Design review of a minibinder against a DUF3887 domain-containing protein from Rhodobacterales

Target sequence: MTMTRAIAAALLTLFPLGAEAQIRDGVFGDYAAYDAYVTDTVMHRRFEDFVQNLGGRDEYTDNELAAAVGGLMRAFPRDFEEGRVMKLVPLENGFFQEARAFWVGDAYGFYYALLHDNGEHIVVLNFTLNTDVDVILQKF

Starting binder, 68 residues: RIFIFEGDGRALFIKDSDDSFSLTVFNLRPPPPEEIRSLRERFADRDPDEEEFDEIEREFEELFRRAR

The predicted pose of the binder on its target:
């Protein structure tokens, strides 16, 4: 077997099975994976994914999910074009808080999360998406 | 105004008004404490008013803050 064939075979066997951005509901392999997921789902208003997958393991009824998603779509009627971390505060033992602002033109949405880096994963412990920045900033 | 509580996996809080919107989700890893179950029973047949909703949401925030 030539050097080239051996390298190709080794690369095929090295493909990671755990390369997904989210390991399970509210649990991510690292901050970059969490950051990409939250940014993408909020920016593009993929709120069904956001509500179901960021926050827990429970199943919503169709009516509950429709109420949550419908409320978010009414509150934020346009995809966002910008998203920035506003504040990031480390706590003890790998816990940290963050706030983000998302906007398009003069329309804003605000996000807060409490997270834990447990040395293996990033876990989202709670989060808030809100039209009022003061509600978000008061959580610090 | 919608209050949704899921006992085992998460608690979902929604406040929707004419000029504002709030969605908060708490991830509940163990089964919920007795306090959470009694809240669910209290509102099984009626929605909380705005003051009750805000108080319940603050109680959840305090539970999670104390665990830190």
């Amino acid at each position: 077997m030539t050097m080239t064939r051996a390298i190709a075979a080794a690369l095929l066997t090295l493909f990671p099975l755990g390369a997904e951005a989210q390991i399970r509901d509210g649990v991510f392999g690292d901050y970059a994976a969490y950051d990409a997921y939250v940014t993408d789902t909020v920016m593009h208003r993929r709120f069904e994914d956001f509500v179901q997958n960021l926050g827990g393991r429970d199943e919503y009824t169709d009516n509950e999910l429709a109420a949550a998603v419908g409320g978010l779509m009414r509150a934020f009627p346009r995809d966002f074009e910008e998203g920035r971390v506003m504040k990031l505060v480390p706590l003890e033992n790998g816990f940290f808080q963050e706030a983000r602002a998302f906007w398009v033109g003069d329309a804003y949405g605000f996000y807060y999360a409490l997270l834990h880096d447990n040395g293996e994963h990033i876990v989202v412990l709670n989060f808030t998406l809100n039209t009022d920045v003061d509600v978000i900033l008061q959580k610090f | 105004r919608i209050f949704i509580f899921e006992g085992d996996g998460r608690a979902l809080f929604i406040k929707d008004s004419d000029d504002s919107f709030s969605l908060t989700v708490f991830n509940l890893r163990p089964p919920p404490p007795e306090e959470i179950r009694s809240l669910r029973e209290r509102f099984a047949d009626r929605d909380p008013d705005e003051e009750e909703f805000d108080e319940i949401e603050r109680e959840f925030e305090e539970l999670f803050r104390r665990a830190r």

The site is a target strand and the helices beside it. The binder's third strand pairs with the backbone of target L125, F127, L129 and T131, its second strand reaches target Y60, A68 and R74, and its second helix meets target L125 and K139. All structures and binding outcomes here are computed, not measured. Mutations refer to the binder, and each candidate is compared with the working design, the best so far.

I14R with F26M reduces predicted binding. Binder I14 had rested on target A68 and F26 on target N126, and the candidate has no reliable placement. A long, charged arginine may suit the small nonpolar alanine poorly.

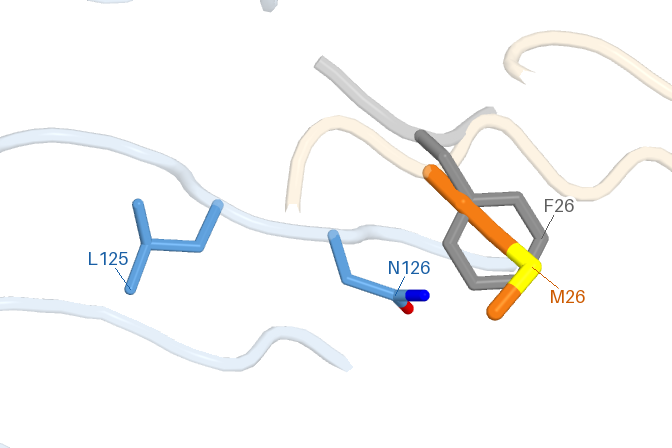
F26M beside target L125 and N126, with the old side chain gray, the new one orange and target residues blue. Here and below, any dashes link polar atoms that lie close in one sampled model; the text goes by what most predictions agree on, which may be fewer bonds.

F26M with N27D leaves predicted binding unchanged and is not kept. On the third strand, methionine only grazes target N126, while aspartate keeps the backbone pairing with target L125 but loses a hydrogen bond to target V124. Tolerance of F26M here suggests that I14R caused the previous loss.

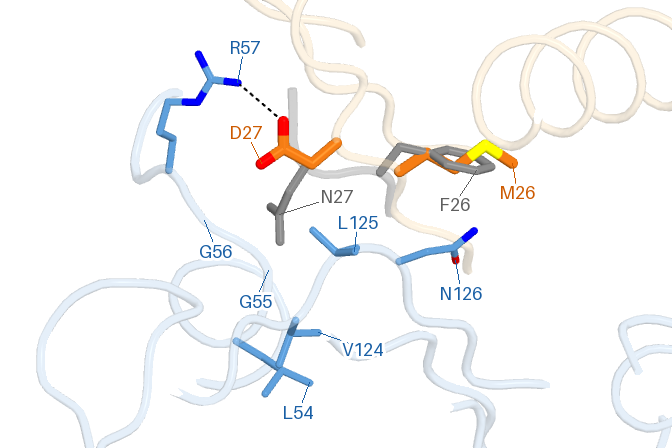
N27D and F26M near target V124, L125 and N126.

Predicted binding is reduced by T24A with R68E. Binder T24 had hydrogen-bonded to target T128, and the terminal R68 lay against target F95. Alanine removes the hydroxyl and glutamate reverses a charge, but without a dependable model of the complex, either could be responsible.

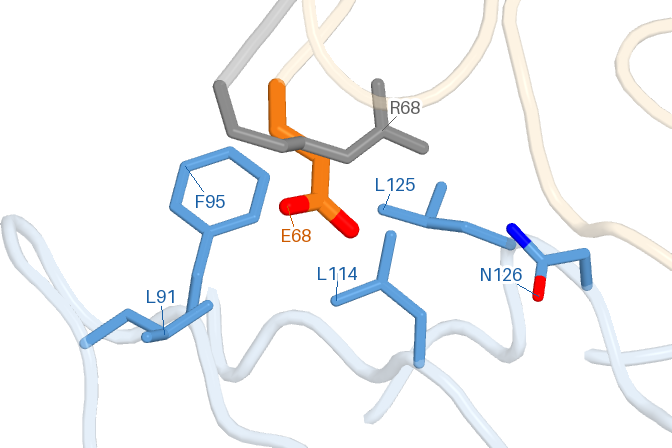
R68E, overlaid on the working design's pose, near target L91, F95 and L114.

F21H with F64Y reduces predicted binding. The phenylalanines had covered nonpolar surface, F21 at target G71, L72 and A75, and F64 at target L125. No convincing complex emerges, perhaps because more polar rings suit these patches less well.

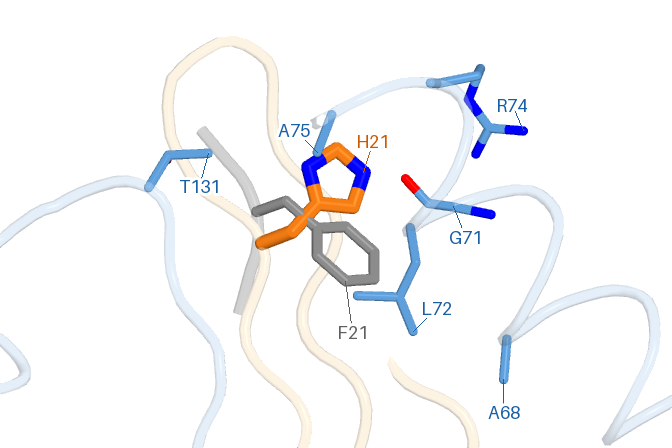
F21H among target G71, L72, A75 and T131.

With L23F and N27T, predicted binding is reduced. Both sit on the pairing strand, where L23 touched target L72 and N27 touched target L125. A phenyl ring may crowd the leucine's space, though the new arrangement is too uncertain to tell.

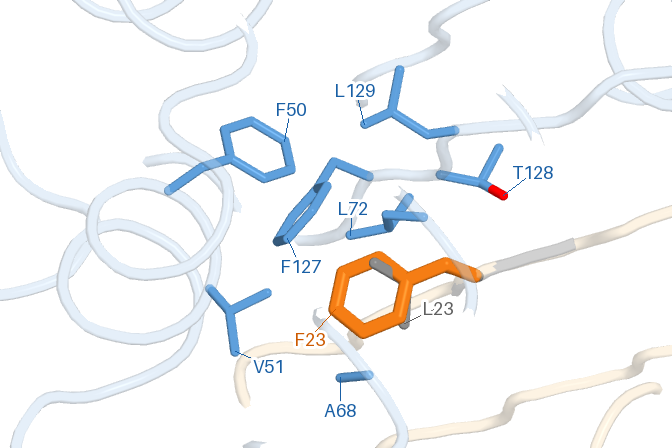
L23F near target A68, L72, F127 and L129.

S20E with L23P reduces predicted binding. Binder S20 only brushed target T131, whereas L23 paired with the backbone of target L129. Proline lacks the amide hydrogen used in strand pairing, a likely reason that no clear binding mode is found.

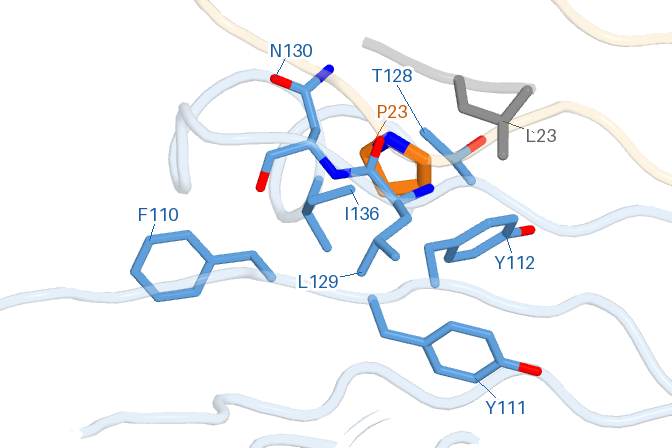
L23P, overlaid on the working design's pose, near target T128, L129 and N130.

For R10K with F21N, predicted binding is reduced. Binder R10 had hydrogen-bonded to target Y60 and the backbone of target V51 and Q52. Lysine offers fewer bonding directions, and asparagine cannot cover the target helix as F21 did. Either may matter, and the new contacts are unresolved.

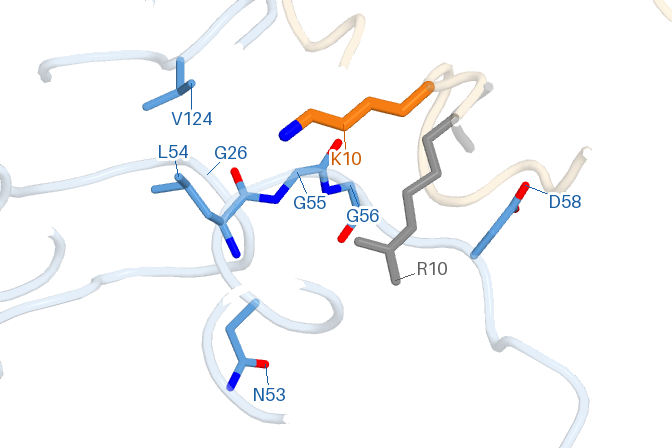
R10K, overlaid on the working design's pose, near target L54, G55 and G56.

G9A with T24I reduces predicted binding, leaving the binder's position uncertain. Its loop residue G9 had no lasting contact, although glycine may help the chain turn. Isoleucine, like alanine earlier, lacks a hydroxyl to bond with target T128.

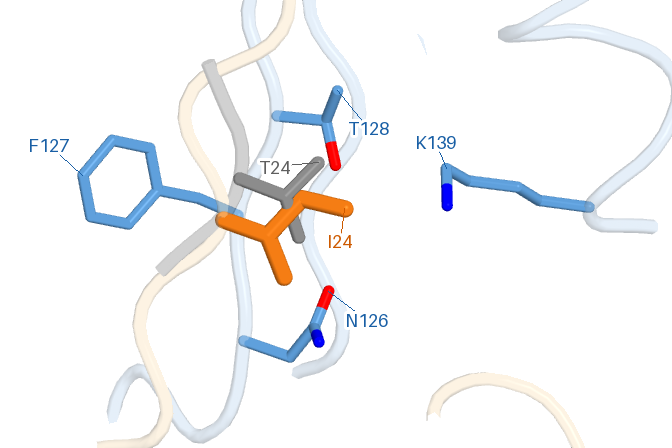
T24I near target N126, T128 and K139.

T24S with F64M improves predicted binding and becomes the working design. Serine preserves the hydrogen bond to target T128, and the flexible methionine on the second helix reaches target N126 as well as L125. Binder L23 and E61 gain packing, though N27 loses its bond to target V124. The two mutations' shares cannot be separated.

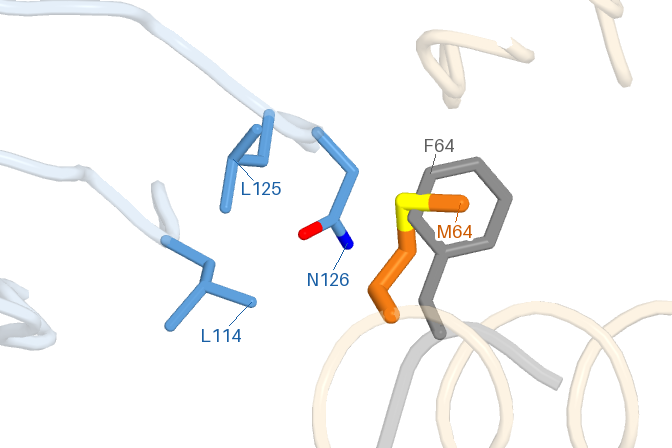
F64M beside target L114, L125 and N126.

Predicted binding is unchanged by D47E with R68V, and neither is retained. Binder loop position 47 has no stable target contact either way. Valine gives up target L91 but still meets target F95, so arginine appears dispensable at the terminus.

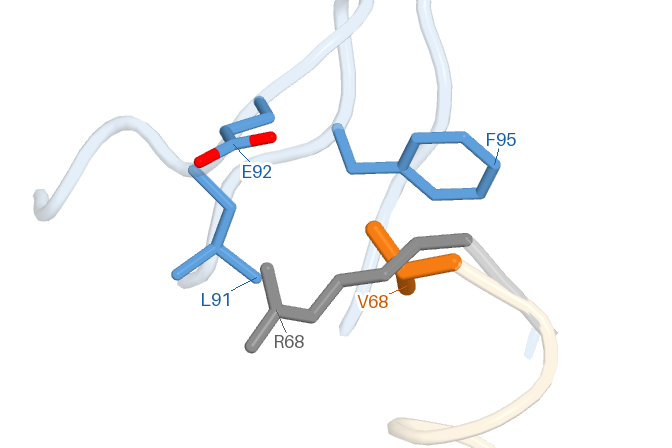
R68V near target L91, E92 and F95.

With E6M and I14L, predicted binding is improved, and both carry forward. Leucine spreads the second strand's contact from target A68 to A67 too, although binder L23 and M64 shed some packing. Position 6 on the first strand makes no lasting contact before or after, so leucine's fit is the likelier, but unisolated, cause.

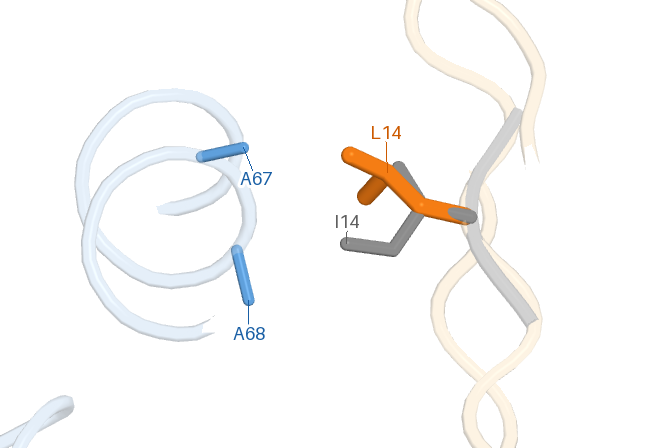
I14L beside target A67 and A68.

S24T with M64F, which restores two starting residues, reduces predicted binding. Threonine still bonds to target T128 and phenylalanine meets target L114 and L125, so the local contacts do not explain it. The cost may lie at target K139, which loses its salt bridge with binder E57 and its packing with binder E61.

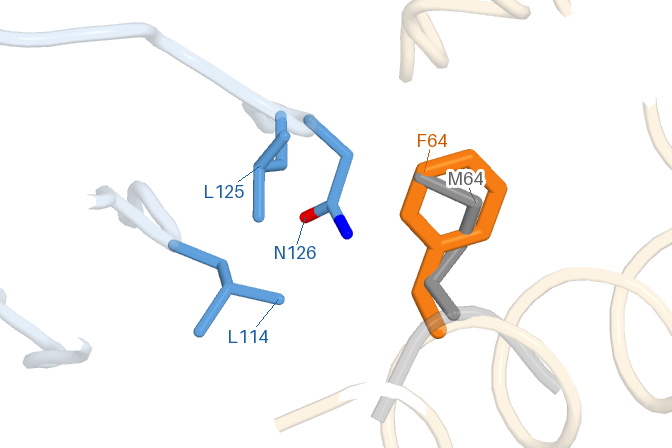
M64F beside target L114, L125 and N126.

F21R with R68L greatly reduces predicted binding, and no trustworthy complex results. Binder F21 had nestled against target G71, L72, A75 and F76, and R68 against target F95 and L125. Since valine was tolerated at the terminus, the charge placed in F21's nonpolar patch is the stronger suspect.

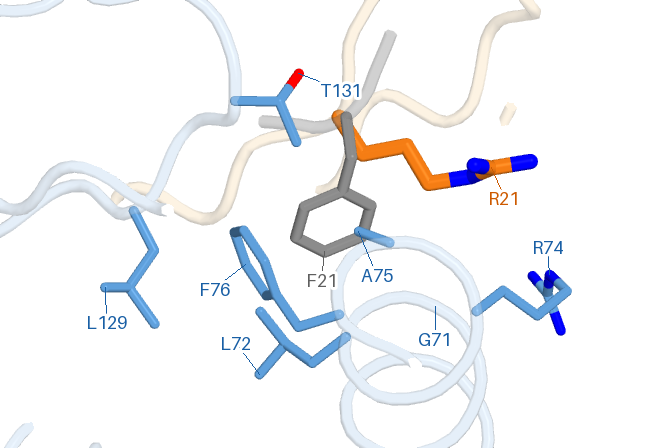
F21R among target G71, L72, A75 and F76.

Predicted binding is reduced with D8H and E57Q. Histidine keeps the binder loop's backbone hydrogen bond to target E59, but neutral glutamine loses the salt bridge to target K139. Binder E61, M64 and R68 also lose packing, suggesting a loosened second helix.

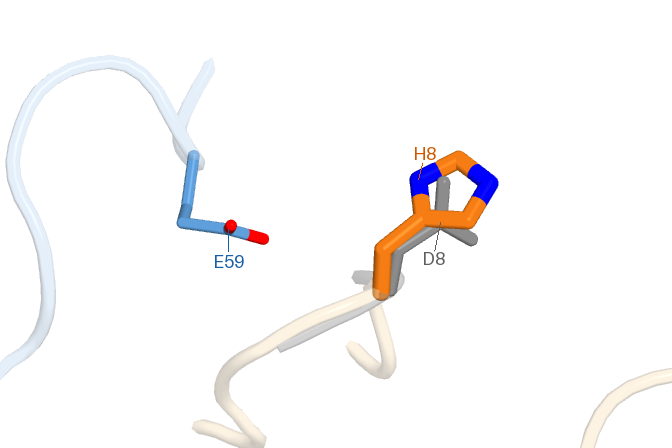
D8H beside target E59.

F21Y with R68M reduces predicted binding. Tyrosine gains a hydrogen bond to the backbone of target A68 but leaves target F76, while methionine adds target L114. Binder F3, L14 and M64 each lose packing, so accommodating the new side chains may shift the wider interface.

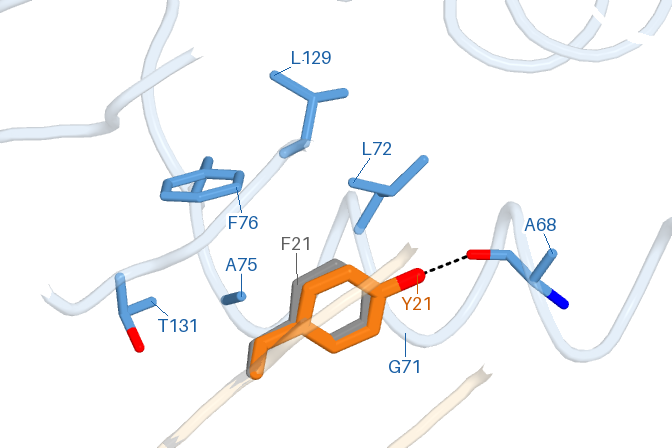
F21Y among target A68, L72, A75 and F76.

R10Y with S20E improves predicted binding, and both join the working design. Tyrosine gives up arginine's hydrogen bonds but lies against target G55 and G56, where glycines leave room for a flat ring, and its backbone bonds to target E59. On the third strand, glutamate adds a hydrogen bond and packing at target N130. Either could supply the gain, and the result further implicates proline in the earlier S20E candidate.

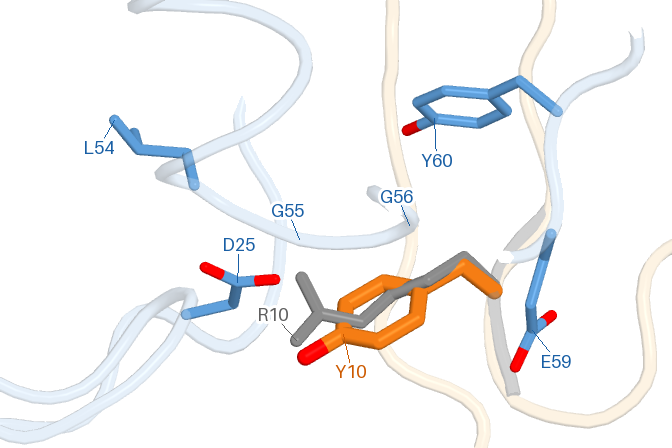
R10Y near target G55, G56, E59 and Y60.

With F5Y and F26Y, predicted binding is reduced. Binder Y5 keeps the first strand's packing on target E59, Y60 and E64 and adds hydrogen bonds to that E59, while binder Y26 stays on target N126. However, binder E57 loses its bridge to target K139, and binder E61 and M64 lose packing, which may outweigh the new bonds.

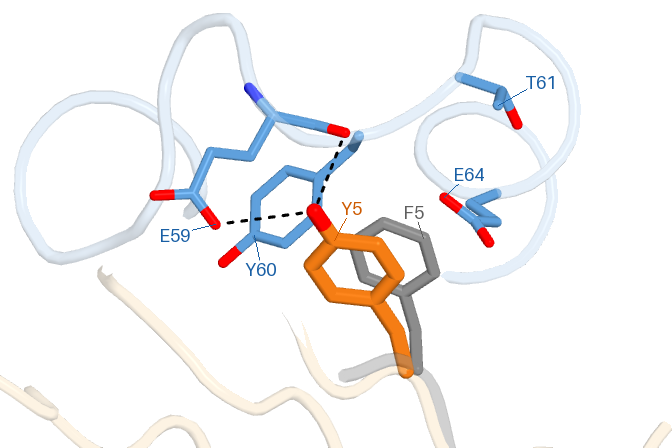
F5Y near target E59, Y60 and E64.

Y10K with D16Y greatly reduces predicted binding. Lysine still lies on target G55 and G56 but loses the backbone bond to target E59. Along the same strand, tyrosine touches target G71 and replaces the salt bridge to target R74 with a hydrogen bond. Binder E20 also loses its bond to target N130, and binder F3 and L14 leave target A67, so several losses probably combine.

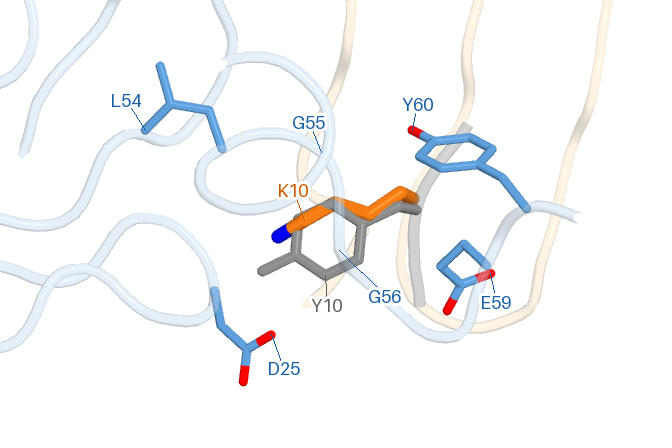
Y10K near target G55, G56 and E59.

The best design carries E6M, R10Y, I14L, S20E, T24S and F64M. Its predicted binding is greatly improved over the start, and its interface is modelled with confidence.

Final sequence: RIFIFMGDGYALFLKDSDDEFSLSVFNLRPPPPEEIRSLRERFADRDPDEEEFDEIEREFEELMRRAR

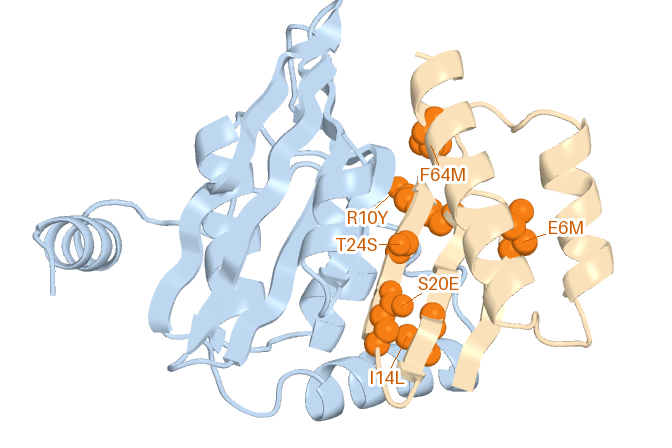
The final complex, with the target pale blue, the binder pale orange and side chains that differ from the start as orange spheres.

The predictions favor a binder strand, positions 21 to 27, paired with target L125 to T131. It carries phenylalanine at 21 and leucine at 23 against the nonpolar helix face, and a small hydroxyl side chain at 24 for target T128. Around it they favor leucine at 14 over the target alanines, tyrosine at 10 over the target glycines, glutamate at 20 by target N130 and methionine at 64 on target L125, though each arrived with another mutation. Acidic side chains at binder 16, 57 and 61 complement target R74 and K139.

Judging from paired mutations, the predictions disfavor polar or charged replacements at binder 21, proline or an aromatic ring at 23, loss of the hydroxyl at 24, lysine at 10 and arginine at 14. They also weigh against new hydrogen bonds that come at the expense of the second helix's contacts with the target.